The target is nuclear transport factor 2.

Target sequence: MGDKPIWEQIGSSFIQHYYQLFDNDRTQLGAIYIDASCLTWEGQQFQGKAAIVEKLSSLPFQKIQHSITAQDHQPTPDSCIISMVADEDPIMGFHQMFLLKNINDAWVCTNDMFRLALHNFG

Starting nanobody (VHH), numbered sequentially along the chain: QVQLQESGGGLVQPGGSLRLSCAASGTTYRIPYMGWYRQAPGKERELVASILGDDSTRYAESVEGRFTISRDNVKNTLYLQMNSLKPEDTAMYYCRDGFRGSWGQGTQVTVSS

Predicted complex (target, then binder):
């Protein structure tokens, strides 16, 4: 049944893909970014897929299994997809937002913002 | 790196059936968003069918009711069952990873009497 909007199905599929790579092999995340991509991680900016992958690969997380508790997806007027996720883990909770753009019939992440949610449980 | 290899194309008469396969290698994880595209001579490549992370499927209007996309997550293989084939289905068929943009080499389907 294809009653859900396509942007919700693509966004949720991307979230599944992203955290599967993040949890199992962060060095493979480069394929989802482009040279124009920007990551903001806890207020620090990283520009381009090489810098983004270097940052993500350097994170002190060993083996983690993300438990995404909520997702929201929106189409933009210029046919991109905003996807936002929340993990309400009381120790390692976070929020993350992705902007997905279709380039050459593939969905890539051009913007990525991540914030720990530790203070939101106080 | 993910590598995709299509197979199962061939020559078939109108009204016949074919089943295409796309084997994915170079990964130990499930590829959640995949699709089949086709390109006839002199035409642009077009999406035929896609399967998403929740296993929902979508089809081009021209093939709905005749083609069925499916996958085997254990074998990491994507399928396209093509029934009631018509001459206008003649094309090179490609599978694709929708997030990485990988393409296979393609498999030729020719429908003619």
């Amino acid at each position: 049944m294809g009653d859900k909007p396509i942007w919700e199905q693509i966004g949720s599929s991307f979230i599944q893909h992203y955290y599967q790579l993040f949890d199992n092999d962060r060095t493979q995340l480069g394929a989802i970014y482009i040279d124009a991509s920007c990551l903001t991680w806890e207020g620090q900016q990283f520009q381009g897929k090489a810098a983004i992958v270097e940052k993500l690969s350097s994170l002190p997380f060993q083996k983690i299994q993300h438990s995404i508790t909520a997702q929201d997806h929106q189409p933009t007027p210029d046919s991109c997809i905003i996807s936002m996720v929340a993990d309400e883990d009381p120790i390692m909770g976070f929020h993350q937002m992705f902007l997905l753009k279709n380039i050459n019939d593939a969905w890539v992440c051009t913007n990525d913002m991540f914030r720990l949610a530790l203070h939101n449980f106080g | 790196q993910v590598q995709l290899q299509e197979s199962g194309g061939g020559l078939v008469q109108p009204g016949g059936s074919l089943r295409l396969s796309c084997a994915a290698s170079g990964t130990t994880y499930r590829i959640p968003y995949m699709g089949w595209y086709r390109q006839a001579p002199g035409k642009e490549r077009e999406l035929v069918a896609s399967i998403l992370g929740d296993d929902s499927t979508r089809y081009a209007e021209s093939v709905e009711g005749r083609f069925t996309i499916s996958r085997d997550n254990v074998k990491n293989t994507l399928y396209l069952q093509m029934n009631s084939l018509k001459p206008e289905d003649t094309a090179m068929y490609y599978c694709r990873d929708g997030f990485r943009g990988s393409w296979g080499q393609g498999t030729q389907v020719t429908v003619s009497s």

Every structure and effect on binding here comes from computational prediction, not from measurement.

## Round 1: R30P+G98R

Put simply, R30P+G98R is predicted to make the binder stick more tightly. In CDR3, R98 keeps glycine's backbone hydrogen bond with target W107 and adds a salt bridge to target D105 and a hydrogen bond to its backbone. Framework Y37 also bonds to D105, while binder R96 stops resting against it. In CDR1, P30 gives up hydrogen bonds to target Q16 and Q20. The new charge pair plausibly outweighs these losses, though neither change is tested alone. Both enter the working design.

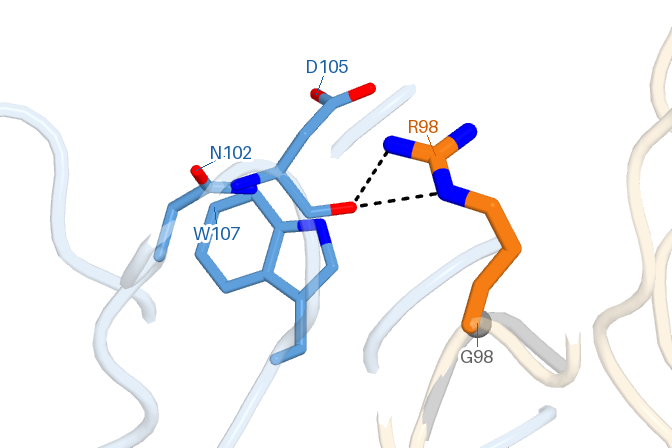
G98R, with the old side chain in gray, the new one in orange, and target N102, D105 and W107 in blue. Here and below, any dashes link polar atoms that lie close in one sampled model; the text counts only contacts that most of the models share.

## Round 2: Y33I+L52N

Bearing Y33I+L52N, the binder is expected to bind far less strongly. In the working design, Y33 in CDR1 lies against target I10 and W107, and L52 in CDR2 against target Q9 and I10. The variant cannot be placed reliably, so a loss of hydrophobic cover around I10 is only an inference. Neither change is kept.

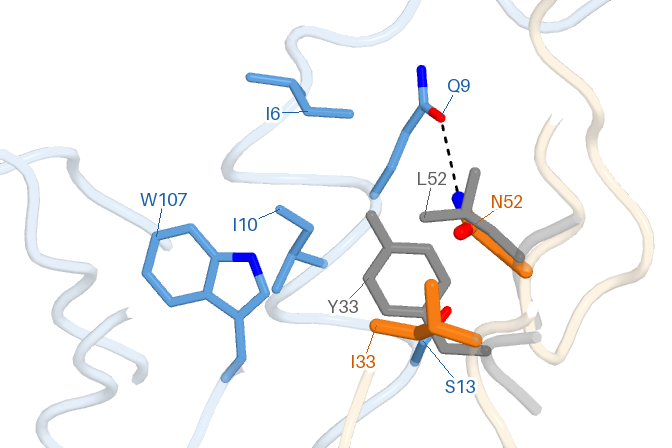
Y33I+L52N, with target Q9, I10 and W107.

## Round 3: P30N+G101L

Compared with the working design, P30N+G101L produces tighter predicted binding. Binder G101 in CDR3 only grazes target A106, whereas leucine reaches I103 and V108 on the target's strands. Binder N30, like the proline, just brushes target Q20. The added hydrophobic packing is the likelier source of the gain, although the pair does not separate the two effects. Both carry forward.

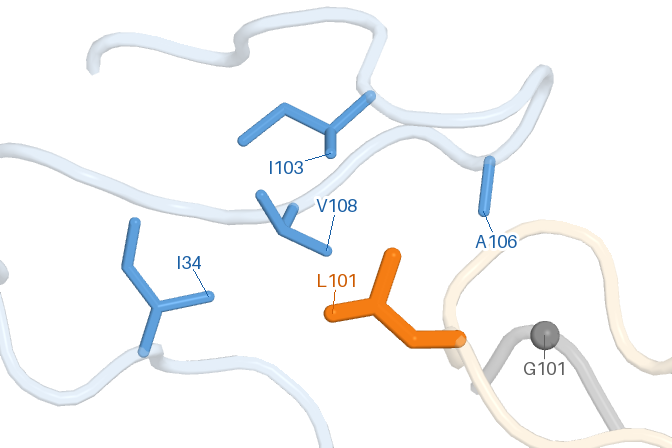
G101L, with target I34, I103, A106 and V108.

## Round 4: P32L

If P32L were made, binding would probably be severely compromised. Binder P32 in CDR1 sits against S13, Q16 and H17 on a target helix, and leucine keeps the last two but loses S13. Proline's compact ring may fit this surface better while also holding the loop in shape. P32 stays.

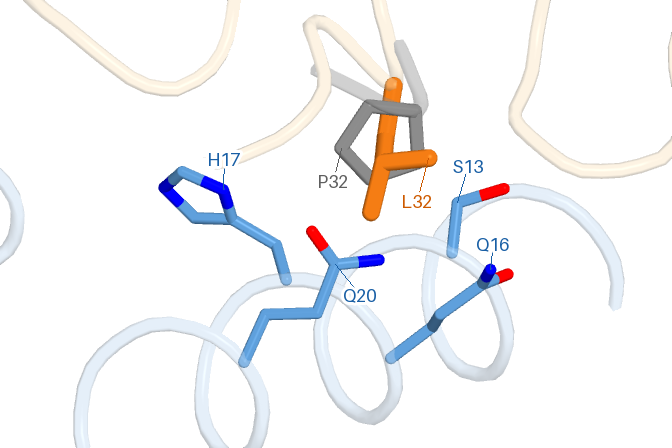
P32L, with target S13, Q16, H17 and Q20.

## Round 5: P32L+S56T

Against the target, P32L+S56T makes for a worse predicted binder. Binder L32 again misses target S13. In CDR2, T56 retains serine's hydrogen bond to target Q9 and adds packing against it. The setback is milder than with P32L alone, suggesting that threonine's extra methyl group compensates in part. The pair is dropped.

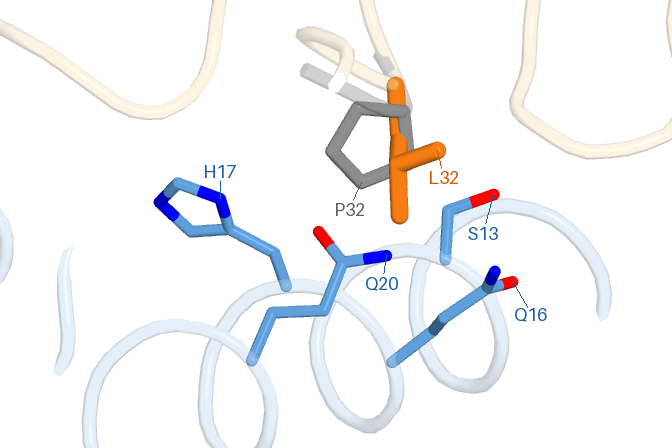
The P32L change, with target S13, Q16, H17 and Q20.

## Round 6: P32Q+Y33V

Introduce P32Q+Y33V and the result is a steep decline in modelled binding. Binder Q32 gains a hydrogen bond to target Q20 but loses S13, and the short V33 leaves target I10. Binder L52 and R58 also lose their packing against target I10 and I6, respectively. A new polar contact seems a poor exchange for this much packing, and the working design stands.

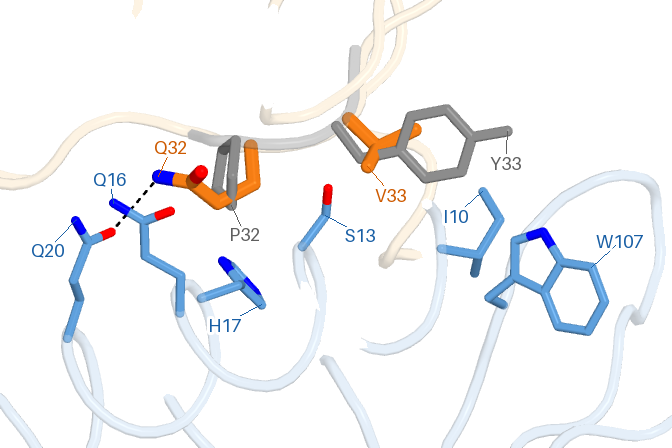
P32Q+Y33V, with target I10, S13, Q16, H17 and Q20.

## Round 7: D54S

Put simply, D54S is predicted to leave the binder sticking about as tightly as before. In CDR2, D54 hydrogen-bonds to target Q9, while serine finds no lasting partner. Binder R58 loses its bond to Q9 too. These bonds may be worth little because water competes for the same groups. With no clear gain, D54 stays.

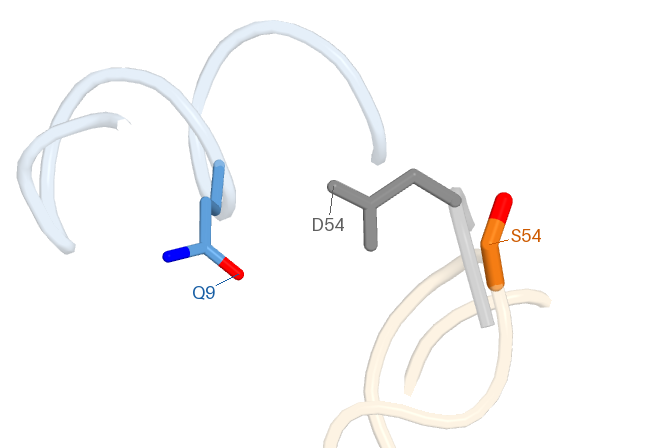
D54S, with target Q9.

## Round 8: D54V+F99I

With D54V+F99I, the binder is expected to bind much less strongly. No dependable complex emerges. In the working design, D54 bonds to target Q9, and F99 in CDR3 nestles among target S13, F14, H17 and W107. Since position 54 tolerates serine, loss of the aromatic ring is the stronger suspect, though valine may carry its own cost. Both are discarded.

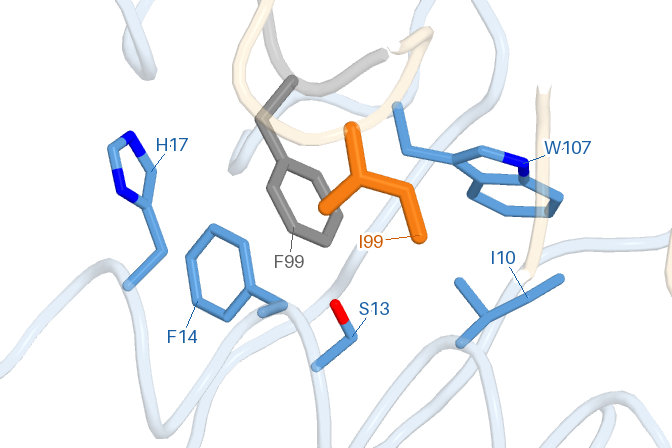
F99I, with target S13, F14, H17 and W107.

## Round 9: R100S

R100S, set against the working design, produces tighter computed binding. Binder R100 in CDR3 leans on target A31, whereas serine only skims A31 and A106. The contacts do not explain the gain. One possibility is that a long, charged side chain is costly to confine beside a small nonpolar residue. S100 joins the working design.

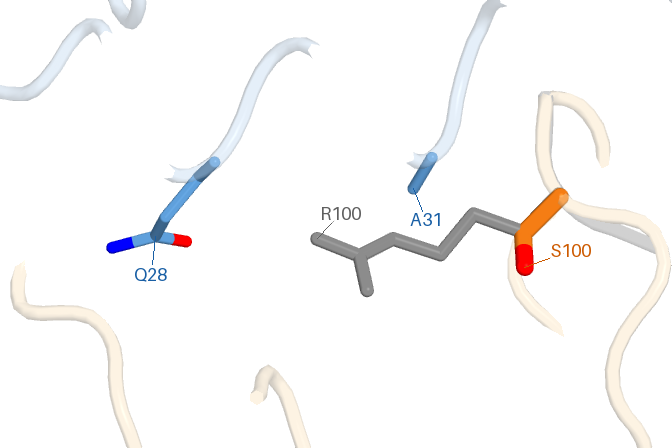
R100S, with target Q28 and A31.

## Round 10: N30D+I31V

If N30D+I31V were made, binding would be expected to suffer. In the current working design, the N30 backbone hydrogen-bonds to target Q20 and I31 rests on target H17. The variant loses both interactions, and binder Y29 trades its hydrogen bond to target N24 for packing against L21. Either the new charge or the shorter side chain could be unsettling CDR1. Neither is kept.

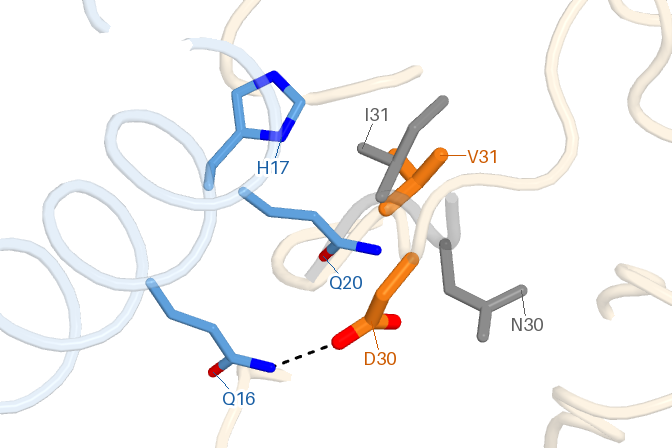
N30D+I31V, with target Q16, H17 and Q20.

## Round 11: T27Q+F99Y

T27Q+F99Y makes for a far worse binder in the prediction. The binder shifts on the target, and Y99 leaves the phenylalanine's site for a glancing contact with target Q62. In CDR1, Q27 loses threonine's faint touch on target Q28. Binder Y29 parts from target N24, and binder R58 loses its bond to target Q9. The aromatic site may have no room for a hydroxyl, but F99Y is not tested alone. The pair is dropped.

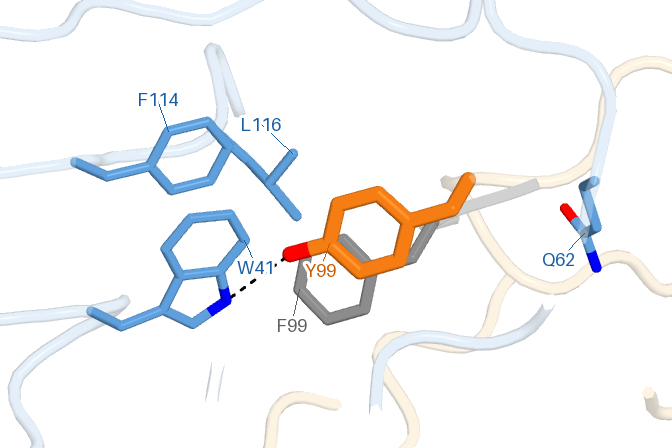
F99Y, with the old binder laid onto the new pose and target W41, Q62, F114 and L116 drawn.

## Round 12: G53S+L101I

Introduce G53S+L101I and predicted binding declines. In CDR2, S53 lacks glycine's backbone hydrogen bond to target S13. Binder I101 loses leucine's packing against target I103 and only grazes A31, I34 and V108. Binder Y29 moves from target N24 to H17 and L21, as binder I31 leaves H17. Crowding at 53 or branching nearer the backbone at 101 could be responsible. G53 and L101 stay.

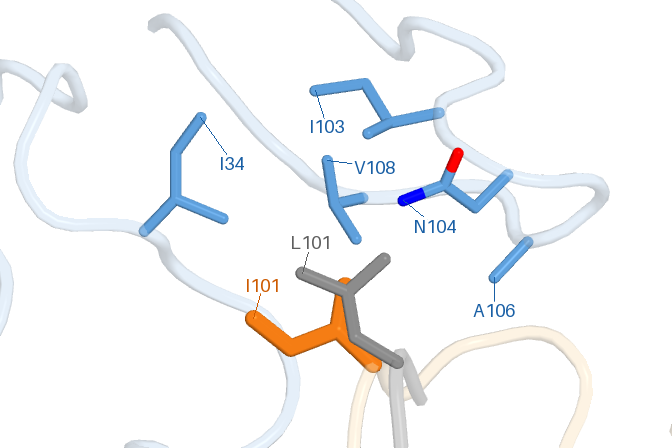
L101I, with target I34, I103 and V108.

## Round 13: Y33K+G53A

In short, Y33K+G53A is predicted to make the binder stick far less tightly. Its placement is too uncertain for contacts to be read. Lysine brings a charge where binder Y33 meets target I10 and W107, and alanine adds bulk where the binder's backbone bonds to target S13. Either could spoil the fit, and neither carries forward.

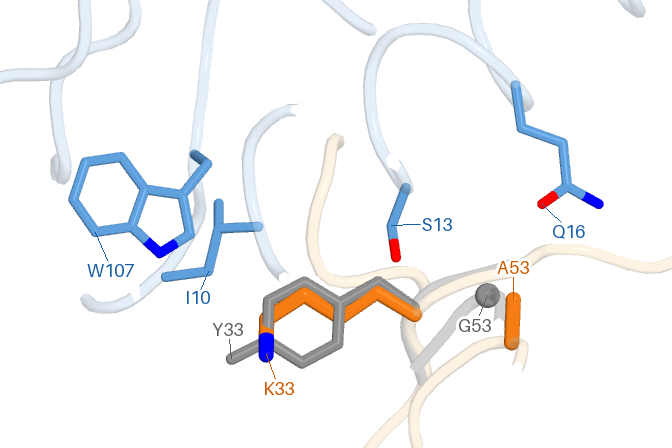
Y33K+G53A, with target I10, S13, Q16 and W107.

## Round 14: P32L+Y33V

Bearing P32L+Y33V, the binder is modelled to bind much less strongly. Binder L32 loses target S13, and V33 merely brushes target I10 and S13 in place of tyrosine's packing against I10 and W107. Binder I31 and L52 also come away from target H17 and I10, respectively. P32L alone already costs heavily, so valine's share is unclear. The working design is unchanged.

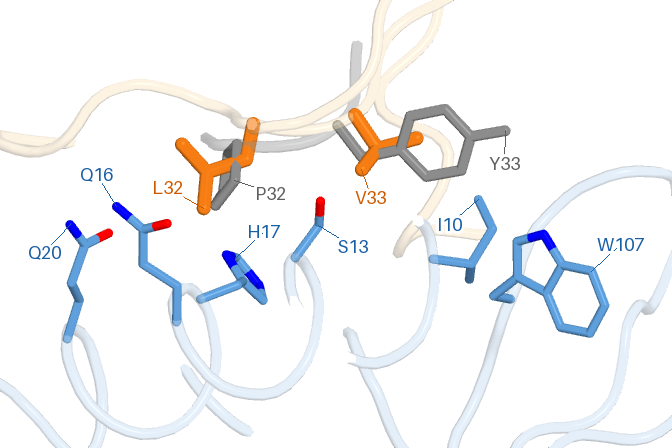
P32L+Y33V, with target I10, S13, H17 and W107.

## Round 15: Y33E+R98F

Relative to the working design, Y33E+R98F produces far looser predicted binding. There is no trustworthy bound arrangement to inspect. Phenylalanine cannot reproduce the salt bridge from binder R98 to target D105, and glutamate puts a charge where binder Y33 covers target I10 and W107. Both look like chemical mismatches, and both are set aside.

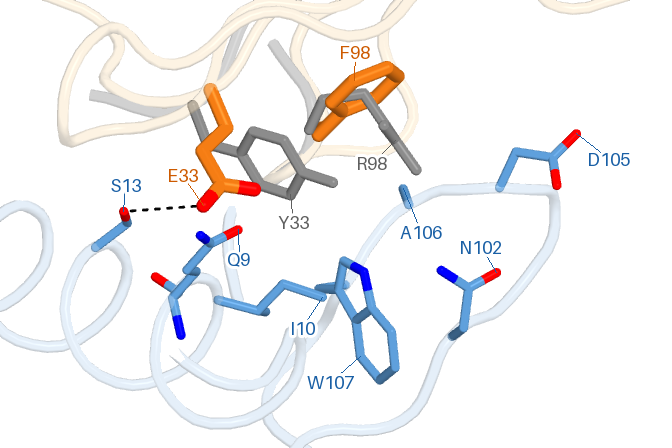
Y33E+R98F, with target I10, D105 and W107.

## Round 16: P32L+L101G

Were P32L+L101G made, binding would be expected to weaken sharply. Binder L32 again loses target S13, and G101 has no side chain to reach target I103 and V108. Binder Y29 swaps its bond to target N24 for contact with L21, and binder I31 leaves target H17. A new bond from binder R96 to the target's D105 backbone apparently cannot compensate. With P32L present, the cost of L101G remains unresolved. Neither is kept.

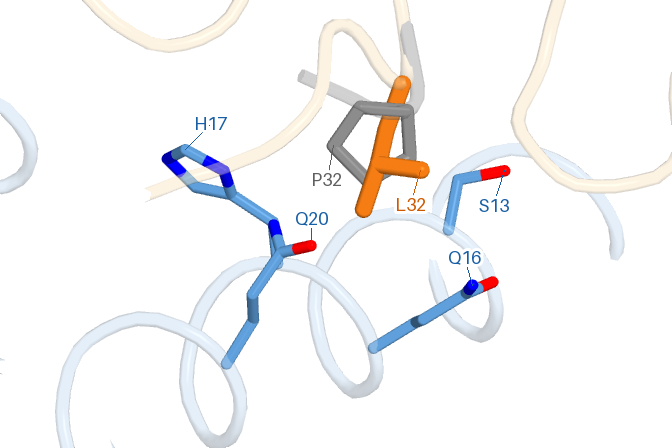
P32L, shown with target S13, Q16, H17 and Q20.

## Round 17: G53I

Against the target, G53I makes for a much worse predicted binder. Isoleucine presses against target S13 and Q16, but the backbone hydrogen bond to S13 disappears. Binder I31 loses target H17, binder P32 loses target Q16, and binder Y37 loses its bond to target D105, although binder R96 gains one to that residue's backbone. This single change suggests that glycine allows a close approach to the helix that a side chain obstructs. G53 stays.

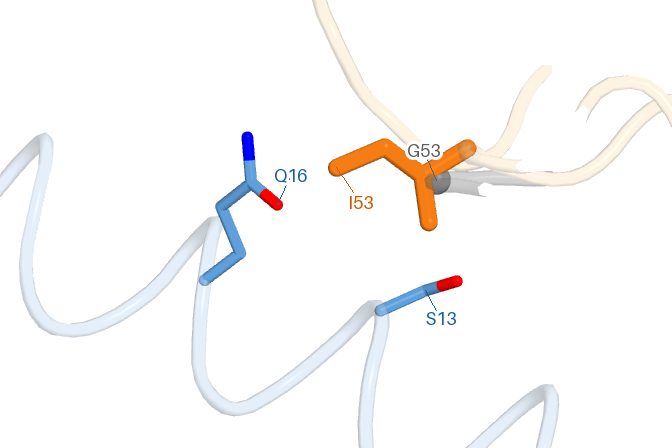
G53I, with target S13 and Q16.

## Round 18: P32Y+F99L

Introduce P32Y+F99L and what follows is a large decline in computed binding. The prediction settles on no reliable complex. Binder P32 and F99 both normally touch target S13 and H17, so a bulky ring at 32 and a missing ring at 99 may disturb the same stretch of helix. Both changes are dropped.

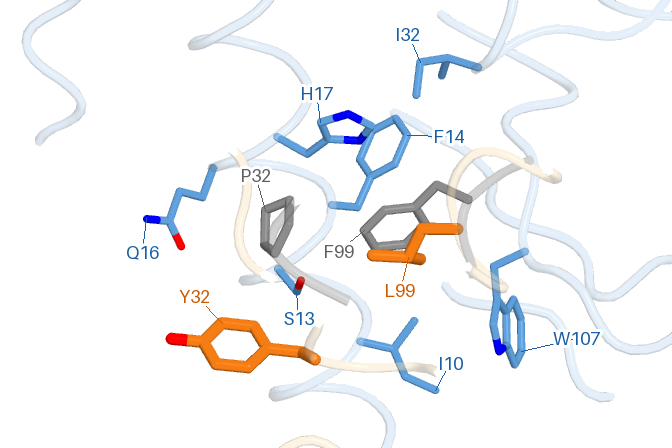
P32Y+F99L, with target S13, F14, Q16, H17 and W107.

## The resulting design

The best design is the working design from round 9, which differs from the start by R30N+G98R+R100S+G101L. Its predicted binding is far better than that of the starting nanobody, and its interface is modelled with confidence.

Final sequence: QVQLQESGGGLVQPGGSLRLSCAASGTTYNIPYMGWYRQAPGKERELVASILGDDSTRYAESVEGRFTISRDNVKNTLYLQMNSLKPEDTAMYYCRDRFSLSWGQGTQVTVSS

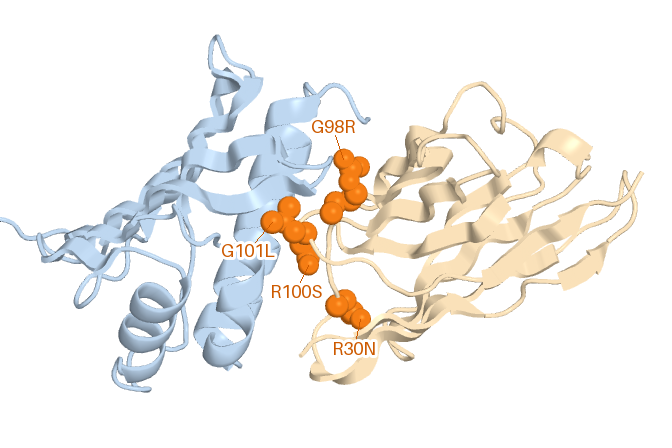
The whole final complex, with the target in pale blue, the binder in pale orange and the side chains that differ from the start as orange spheres.

## What this target wants

Along the target helix bearing I10, S13 and H17, the predictions favor a close fit: compact proline at binder position 32, tyrosine at 33 over target I10 and W107, glycine at 53 with its backbone bonded to target S13, and phenylalanine at 99 among target F14, H17 and W107. Single changes support P32 and G53. The case for Y33 and F99, and for the neighboring binder residues N30, I31 and L52, rests on paired changes.

On the target's strands and the loop between them, the predictions favor arginine at binder position 98 to pair with target D105, and leucine at 101 to cover target I103 and V108, though each arrives alongside another change. Small serine is preferred to arginine at binder position 100, while the hydrogen bond from binder D54 to target Q9 appears dispensable.

The predictions argue against adding bulk at binder positions 32 and 53, putting aliphatic or charged residues at 33, and replacing F99, even with tyrosine. Extra contacts at 32 or 53 do not appear to pay when they disturb the packing around them.